# Reading a nanobody interface on an AlpA family regulator

The starting design is a nanobody that lays its CDR3 between a loop and a helical stretch of its target, a bacterial AlpA family transcriptional regulator.

Target sequence: MADQAPTEERADDAPEKDEEEQRSTIYMLWPEVMRESTLSKTVIQRLMKRGKFPLPVQLSPNRVAWVRSEFEEWDEAKKRERALEVEAA

Starting nanobody: QVQLVESGGGLVQAGGSLRLSCAASGRASSIQLTGWFRQAQGKEREFVATIQKIDGSTYYTNSVKGRFTISRDDATNTVYLQMNSLKPEDTAIYYCAASLFLLDSGGRRESDYSYWGQGTQVTVSS

Predicted complex (target, then binder):
Amino acid sequence: MADQAPTEERADDAPEKDEEEQRSTIYMLWPEVMRESTLSKTVIQRLMKRGKFPLPVQLSPNRVAWVRSEFEEWDEAKKRERALEVEAA
Amino acid sequence: QVQLVESGGGLVQAGGSLRLSCAASGRASSIQLTGWFRQAQGKEREFVATIQKIDGSTYYTNSVKGRFTISRDDATNTVYLQMNSLKPEDTAIYYCAASLFLLDSGGRRESDYSYWGQGTQVTVSS
């Protein structure tokens, strides 16, 4: 019985990885995007409407995802922009 | 994820016109900002013009205002630079650049763009 508890055995490595956890190196879902950007859903939606955040791909009628490399481009650009502002101070 | 290919460069006499094209592929429908830069021999690359997808707003460097027009065709994911009244000082390699998002600087800096074409030569003879 305990062997069939997917959560205990998951990630045989205790773990480093499990499949639903998504190591998806291609896509990020809402929880990950919010966590990694430290922005709320409302803020991200506003930025997208203004063209200031990468747009997601529609994976299915009820699911969107961000391409990870595009999020990383945005994140690097924001860090660079702040570094330039600090240096000008 | 985005590829840009410029075309339309060439040799033209002063006073003439050329139209440059920048065709985008890959994640092209997600582009929010497209710009043109140019680099004359021996000089730093400089901003020429930019267009924002969200509202179609444009911005030009002062030396080309009134002569150059940037436009966008969303159906083909192509951005154009119409160059009229060309002068010898417009001679340069022209580069198309794109970004999937806007930054506060509004697209006037090279660092605002993540994707670049390979350039097309424009030569204006007197």
């Amino acid at each position: 019985m305990a062997d069939q508890a997917p959560t205990e055995e998951r990630a045989d490595d205790a773990p480093e990885k499990d499949e639903e956890e998504q190591r998806s190196t291609i896509y990020m879902l809402w929880p990950e995007v919010m966590r990694e950007s430290t922005l709320s859903k409302t803020v991200i939606q506003r930025l997208m409407k203004r063209g200031k955040f990468p747009l997601p791909v529609q994976l299915s009628p009820n699911r969107v995802a961000w391409v990870r490399s595009e999020f990383e481009e945005w994140d690097e650009a924001k860090k660079r922009e702040r570094a330039l502002e600090v240096e000008a101070a | 994820q985005v590829q840009l290919v410029e075309s339309g460069g060439g040799l033209v006499q002063a006073g003439g016109s050329l139209r440059l094209s920048c065709a985008a592929s890959g994640r092209a429908s997600s582009i929010q900002l497209t710009g043109w830069f140019r680099q004359a021999q021996g000089k730093e690359r400089e901003f020429v013009a930019t267009i924002q997808k969200i509202d179609g707003s444009t911005y030009y460097t002062n030396s080309v205002k009134g002569r150059f027009t940037i436009s966008r065709d969303d159906a083909t994911n192509t951005v154009y630079l119409q160059m009229n009244s060309l002068k010898p000082e417009d001679t340069a390699i022209y580069y198309c650049a794109a970004s999937l998002f806007l930054l506060d600087s509004g697209g006037r800096r090279e660092s605002d763009y993540s994707y670049w074409g390979q350039g097309t030569q424009v030569t204006v003879s007197s």

Numbering runs sequentially along each chain, without an antibody numbering scheme. All structures and outcomes here are computed predictions, with no affinity measurements behind them.

In CDR3, Phe101 nestles among the target's loop residues Lys52, Phe53 and Pro54 and helical residues Glu73, Trp74 and Ala77. Beside it, Leu102 forms a backbone-to-backbone hydrogen bond with target Gly51, and Asp104 a salt bridge with target Lys52. Leu100, Leu103 and Tyr115 line the acidic helical face. From CDR1, Arg27 pairs with target Glu70, while CDR2 rests Ile54 on target Arg50.

Each mutant is made from, and compared with, the baseline, meaning the best design so far. The mutated residues always belong to the nanobody.

## Leu100 to Phe, Leu102 to Phe, Ser111 to Phe

These CDR3 mutations are predicted to weaken binding greatly. Phe100 still lies against target Glu70, and Phe102 keeps the Gly51 bond while spreading onto target Arg50 and Lys52. Phe111 replaces a backbone hydrogen bond to target Arg80 with packing. Large rings may suit these charged surfaces poorly, despite the added contact.

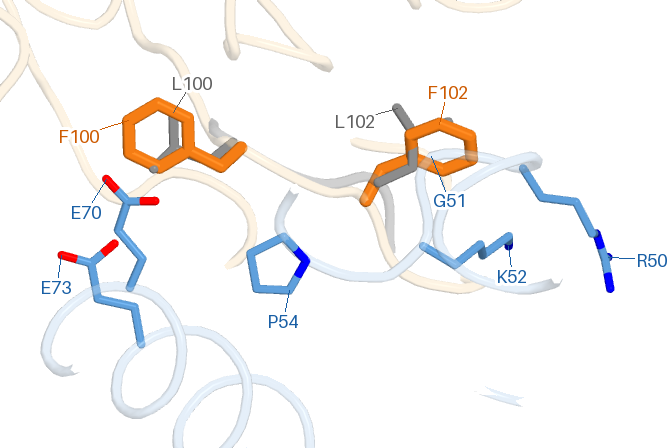
Leu100 to Phe and Leu102 to Phe near target Gly51, Lys52 and Glu70, with old side chains gray, new ones orange and target residues blue. Each close-up shows one of several predicted models, with close polar atoms joined by dashes; some don't hold up in repeat predictions, and the text doesn't count them.

## Arg27 to Glu, Leu102 to Ile, Leu103 to Thr

Predicted affinity is far lower, and the mutant cannot be placed reliably on the target. Arg27 had bonded to target Glu70 and the Leu55 backbone, so a glutamate there would plausibly be repelled. Threonine also offers less nonpolar surface where Leu103 covered target Ala77 and Glu81.

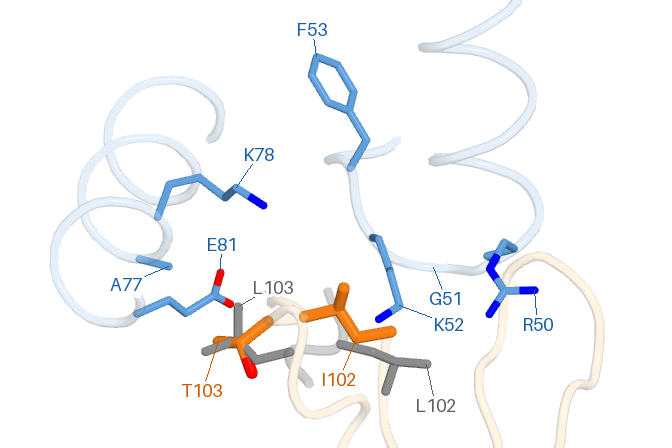
Leu102 to Ile and Leu103 to Thr, with target Gly51, Ala77 and Glu81.

## Lys53 to Arg, Ser99 to Gly, Leu102 to Ala

This mutant underperforms badly in silico. Nanobody positions 53 (CDR2) and 99 (CDR3) make no lasting contact before or after. Ala102 keeps the backbone bond to target Gly51 but no longer packs there. Tyr115 loses its hydrogen bond to target Glu73, while Ser114 gains one. Lost packing and a glycine-loosened CDR3 are both possible causes.

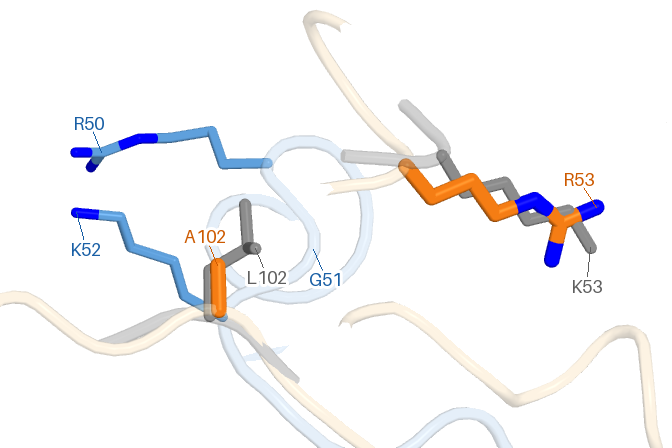
Leu102 to Ala and Lys53 to Arg, with target Arg50, Gly51 and Lys52.

## Gln32 to Tyr, Leu102 to Val, Asp104 to Ser

The combination is predicted to destabilize the complex. In CDR1, Tyr32 extends the contact with target Gly51 to Leu55, but the shorter Val102 stops packing against Gly51. Ser104 exchanges the salt bridge to target Lys52 for a hydrogen bond to Glu81. Removing the aspartate's charge near target Glu81 and Glu85 apparently fails to offset the losses.

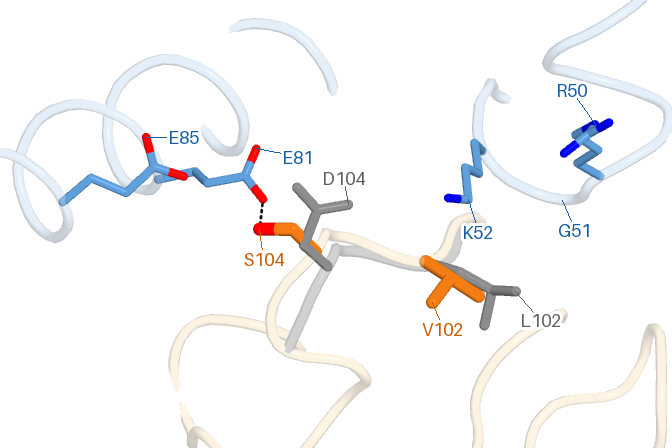
Asp104 to Ser and Leu102 to Val among target Gly51, Lys52, Glu81 and Glu85.

## Ser99 to Thr, Leu102 to Val, Asp104 to Glu

Predicted affinity is lower. Glu104 preserves the salt bridge to target Lys52 and adds packing on Glu81, while Thr99, like serine, makes no stable contact. Val102 again gives up side-chain contact with target Gly51, which makes it a suspect, though it is not tested alone.

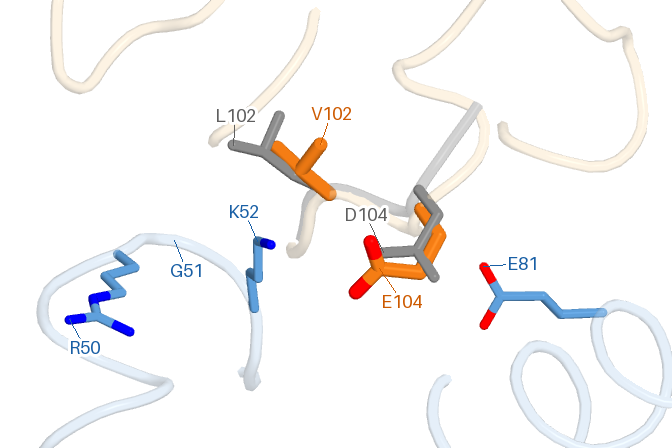
Asp104 to Glu and Leu102 to Val beside target Gly51, Lys52 and Glu81.

## Arg27 to Tyr, Ile54 to Gln, Leu100 to Arg

Together these are predicted to weaken binding sharply. Arg100 adds salt bridges to target Glu70 and Glu73, and Gln54 adds a hydrogen bond to the target's Lys49 backbone. Tyr27, however, keeps neither of arginine's bonds. Losing that CDR1 anchor may outweigh the new polar contacts, which must also pay for displacing water.

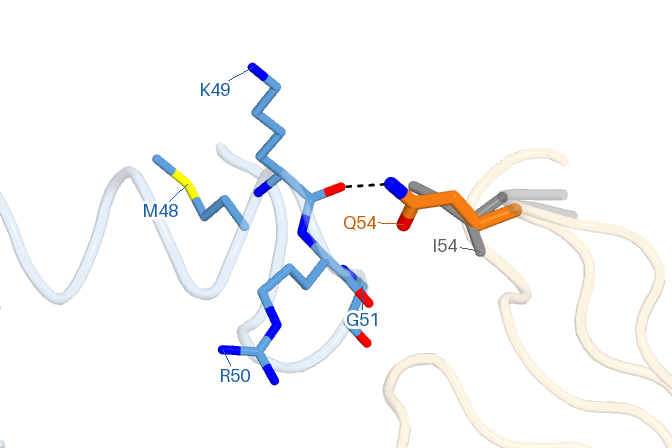
Ile54 to Gln next to target Lys49 and Arg50.

## Leu103 to Asp, Ser114 to Gly

The pair strongly underperforms in silico, with no dependable docking arrangement. Aspartate would bring a negative charge to where leucine covered target Ala77 and Glu81, probably trading packing for repulsion. Ser114 only grazed target Glu73, though glycine there could make CDR3 more flexible.

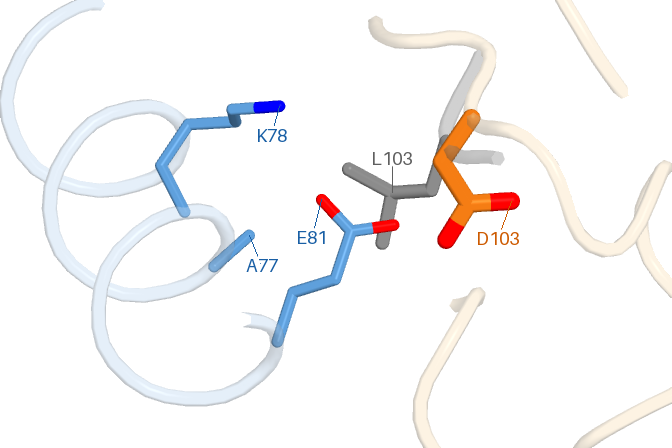
Leu103 to Asp, overlaid on the baseline pose, with target Ala77, Lys78 and Glu81.

## Arg27 to Lys, Phe101 to Ser, Leu102 to Phe

The prediction is a heavily destabilized complex whose geometry is uncertain. A small, polar serine cannot fill the space Phe101 occupied against target Phe53, Pro54 and Trp74, which is the likeliest explanation. Lys27 retains a positive charge and Phe102 adds bulk, but their effects cannot be separated out.

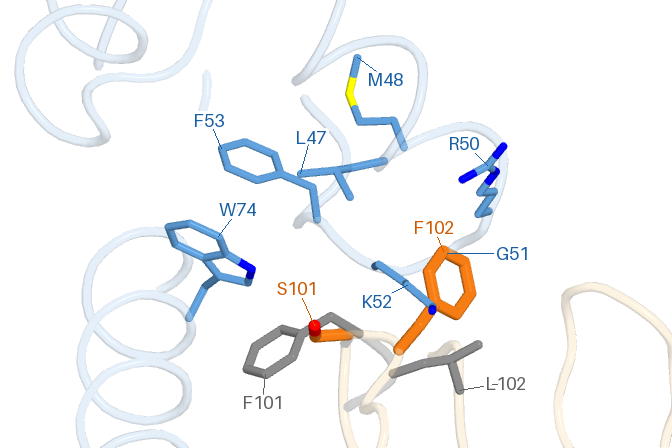
Phe101 to Ser and Leu102 to Phe, overlaid on the baseline pose, near target Gly51, Phe53 and Trp74.

## Ile54 to Val, Leu102 to Ile, Glu110 to Pro

This mutant is predicted to strengthen binding and becomes the baseline. Val54 still rests on target Arg50, and Ile102 keeps both the bond and the packing at target Gly51. Pro110 makes no lasting contact, and neighboring Ser111 loses its bond to target Arg80. The contacts do not explain the gain. Proline may stiffen CDR3, or removing a glutamate may help near an acidic surface.

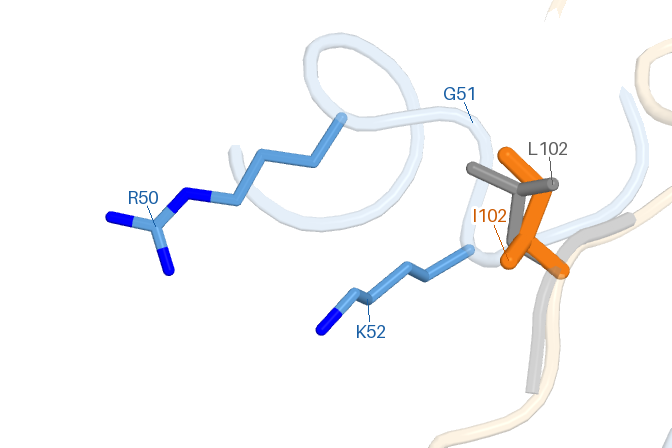
Leu102 to Ile beside target Arg50, Gly51 and Lys52.

## Val54 to Asn, Phe101 to Lys, Arg109 to Glu

Predicted affinity falls steeply, and no trustworthy pose emerges. Lysine would put a charge into the largely nonpolar site that held the Phe101 ring. Asn54 makes the contact point with target Arg50 polar, and Glu109 reverses a CDR3 charge that only brushed target Leu84. Losing the ring probably matters most.

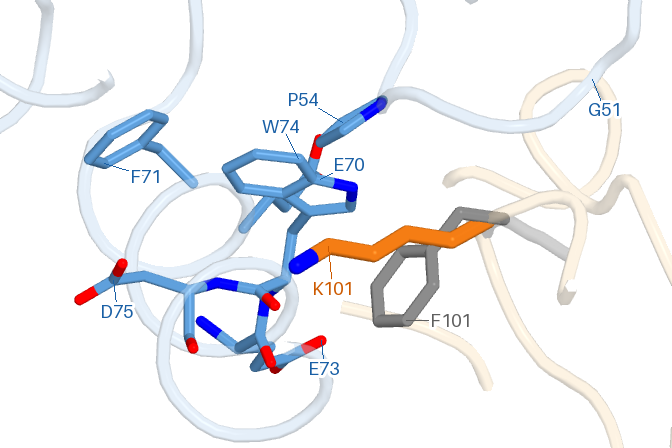
Phe101 to Lys, overlaid on the baseline pose, among target Pro54, Glu73 and Trp74.

## Ile102 to Tyr, Leu103 to Ala

These two are predicted to weaken binding. Tyr102 keeps the target Gly51 contacts and reaches Lys52, which Phe101 stops touching. Ala103 falls short of target Ala77 and Glu81, and Asp104 loses its hold on Glu81 too. Leu103 may therefore help seat its neighbor against the helix.

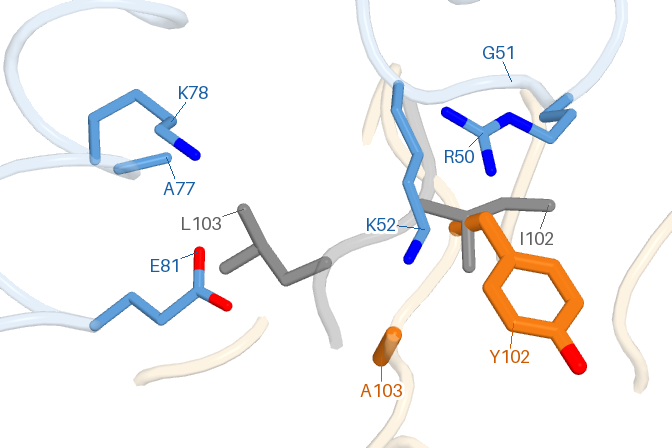
Ile102 to Tyr and Leu103 to Ala, with target Gly51, Lys52, Ala77 and Glu81.

## Gln32 to Lys, Arg109 to Gln

The mutant does far worse in silico, and its position on the target is unresolved. Gln32 lay against target Gly51, so lysine might be repelled by the flanking Arg50 and Lys52. Gln109 removes a positive charge that hardly met the target. The old contacts alone do not account for so large a loss.

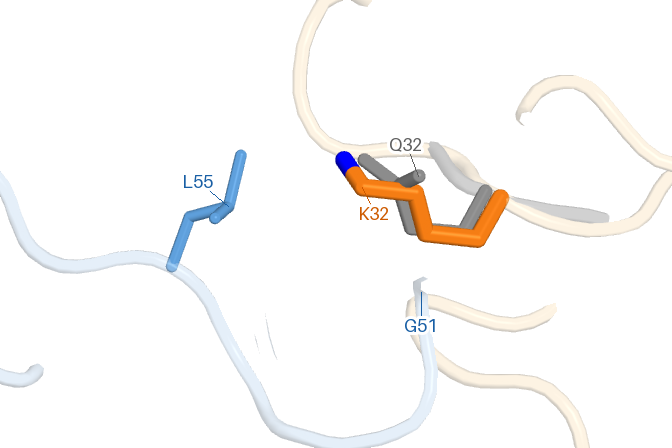
Gln32 to Lys near target Gly51 and Leu55.

## Gln52 to Asn, Tyr115 to His

Predicted affinity is higher, so both mutations join the baseline. His115 keeps tyrosine's hydrogen bond to target Glu73 using a smaller, more polar ring. Nanobody position 52, in CDR2, has no persistent contact in either form, while Gln32 gains packing on target Leu55. A subtle reseating may be responsible, but neither mutation can take sole credit.

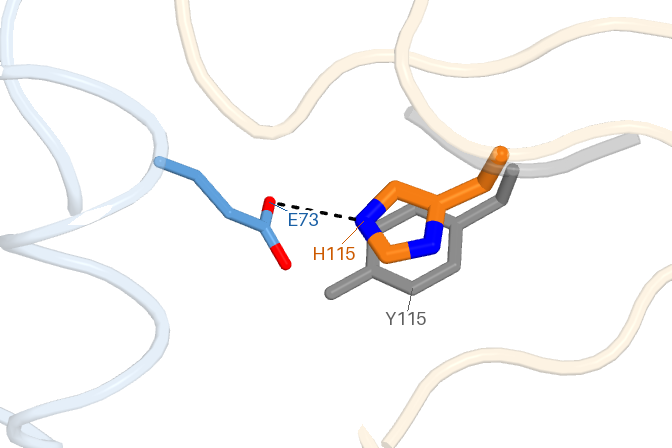
Tyr115 to His beside target Glu73.

## Val54 to Tyr, Ile102 to Val

This pair is predicted to destabilize the complex. Tyr54 broadens the CDR2 contact from target Arg50 to Lys49, but Gln32 leaves target Leu55. Val102 once more keeps the backbone bond to target Gly51 without packing there. Isoleucine's extra carbon may matter, because glycine has no side chain to meet a short residue halfway.

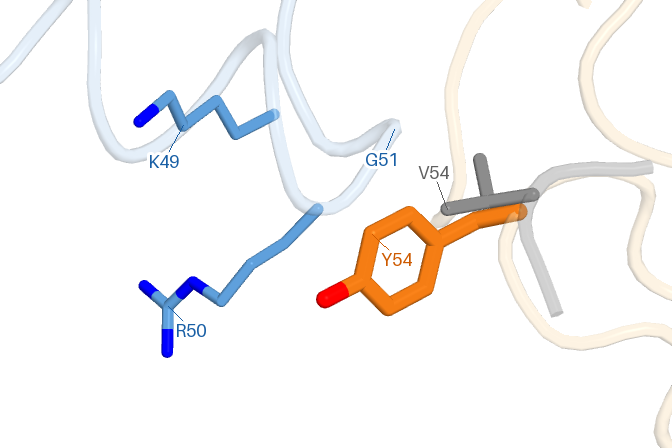
Val54 to Tyr alongside target Lys49, Arg50 and Gly51.

## Ser30 to Ala, Ser99 to Ala, His115 to Arg

The mutant outperforms the baseline in silico and replaces it. Arg115 turns the hydrogen bond with target Glu73 into a salt bridge, a natural match for this acidic face. Positions 30 (CDR1) and 99 remain without steady contacts. Gln32 gains a bond to the target's Phe53 backbone, and Phe101 loses contact with target Lys52. The salt bridge is a plausible cause, though the alanines could help shape the loops.

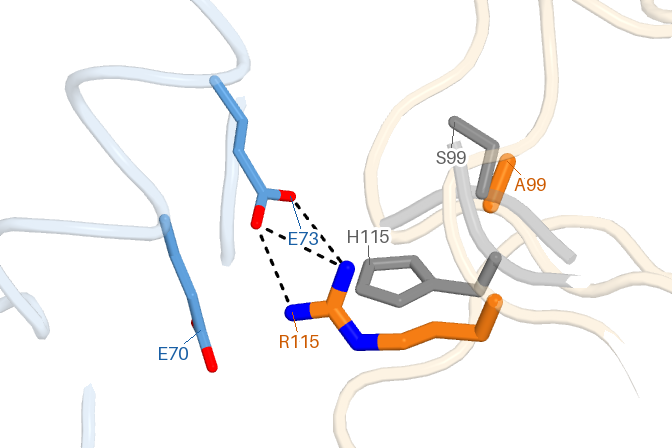
His115 to Arg and Ser99 to Ala, with target Glu70 and Glu73.

## Val54 to Ile, Asp104 to Ser, Arg115 to Tyr

Binding is predicted to weaken. Ile54 packs against target Gly51 instead of Arg50. Ser104 and Tyr115 offer hydrogen bonds to target Glu81 and Glu73, but the salt bridges to target Lys52 and Glu73 are gone, as is Ser114's bond to Glu73. Neutral groups seem not to replace these charge pairs fully.

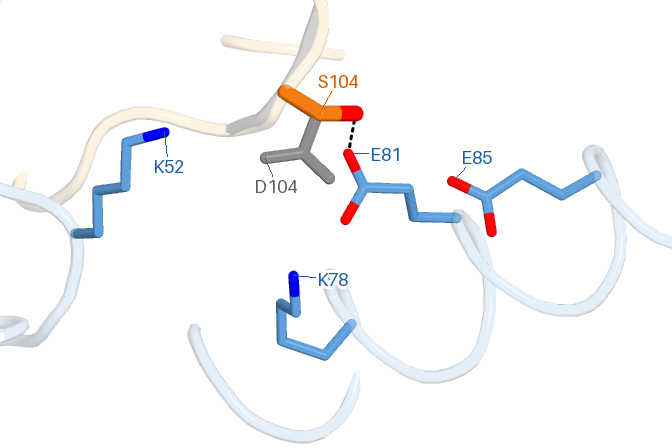
Asp104 to Ser among target Lys52, Glu81 and Glu85.

## Val54 to His, Phe101 to Tyr, Leu103 to Asn

Predicted affinity drops. His54 shifts from target Arg50 to Gly51. Tyr101 stays against target Phe53, Pro54 and Trp74 and picks up Lys52, but leaves Glu73 and Ala77. Asn103 abandons target Ala77 and Glu81, and Asp104 also detaches from Glu81. The more polar side chains appear to peel CDR3 away from the helix.

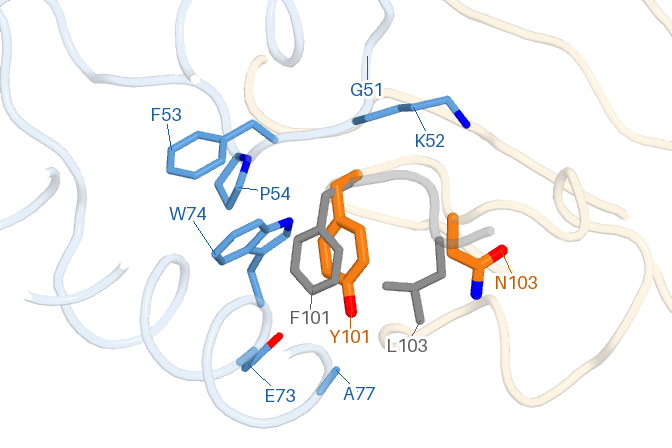
Phe101 to Tyr and Leu103 to Asn, with target Lys52, Phe53, Trp74 and Ala77.

## Asp104 to Trp, Arg115 to Lys

This mutant underperforms in silico. Lys115 preserves the salt bridge to target Glu73. Trp104 keeps the backbone bond and packing at target Glu81 and removes the nearby like charge, but cannot form a salt bridge with target Lys52. That loss may be the cause, although lysine could also be an imperfect substitute for arginine.

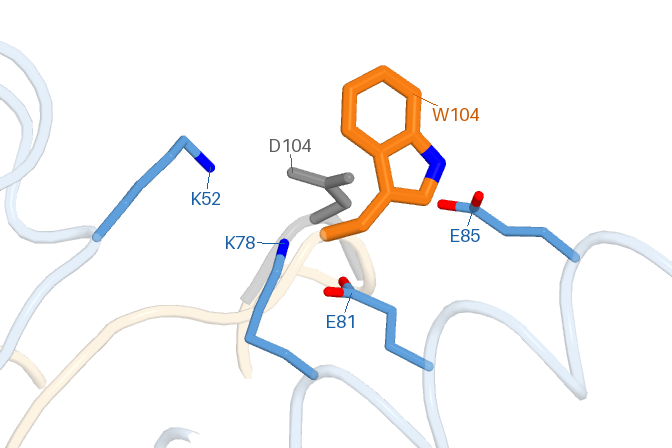
Asp104 to Trp near target Lys52, Glu81 and Glu85.

## What this target wants from a binder

The best design carries Ser30 to Ala, Gln52 to Asn, Ile54 to Val, Ser99 to Ala, Leu102 to Ile, Glu110 to Pro and Tyr115 to Arg. Its interface is modelled with confidence, and its predicted affinity is far higher than that of the starting design.

Final nanobody: QVQLVESGGGLVQAGGSLRLSCAASGRASAIQLTGWFRQAQGKEREFVATINKVDGSTYYTNSVKGRFTISRDDATNTVYLQMNSLKPEDTAIYYCAAALFILDSGGRRPSDYSRWGQGTQVTVSS

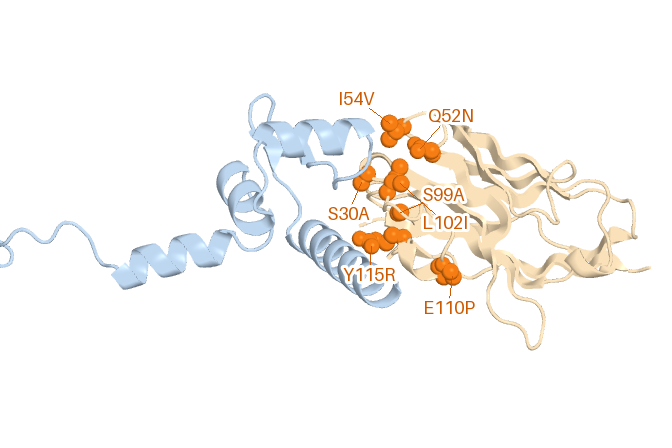
The final complex, with the target pale blue, the nanobody pale orange and side chains that differ from the start as orange spheres.

Because every mutant combines mutations, preferences at single positions are inferences. The predictions favor a nonpolar CDR3 core: Phe101 against target Phe53, Pro54 and Trp74, a mid-sized aliphatic residue such as Ile102 over target Gly51, and Leu103 on target Ala77 and Glu81. Leu100 and the compact Val54 cover target Glu70 and Arg50, while a neutral Gln32 bonds to the target's loop backbone.

Around that core, the predictions favor matched charges, with Arg27 facing target Glu70, Arg115 facing Glu73 and Asp104 facing Lys52, despite the acids nearby. They argue against removing the ring at 101, shrinking 102, putting small or polar residues at 103 and giving up the positive charge at 27. Extra bulk at 54, 100, 102 or 104 is also best avoided, since no mutant that adds it is predicted to bind more strongly.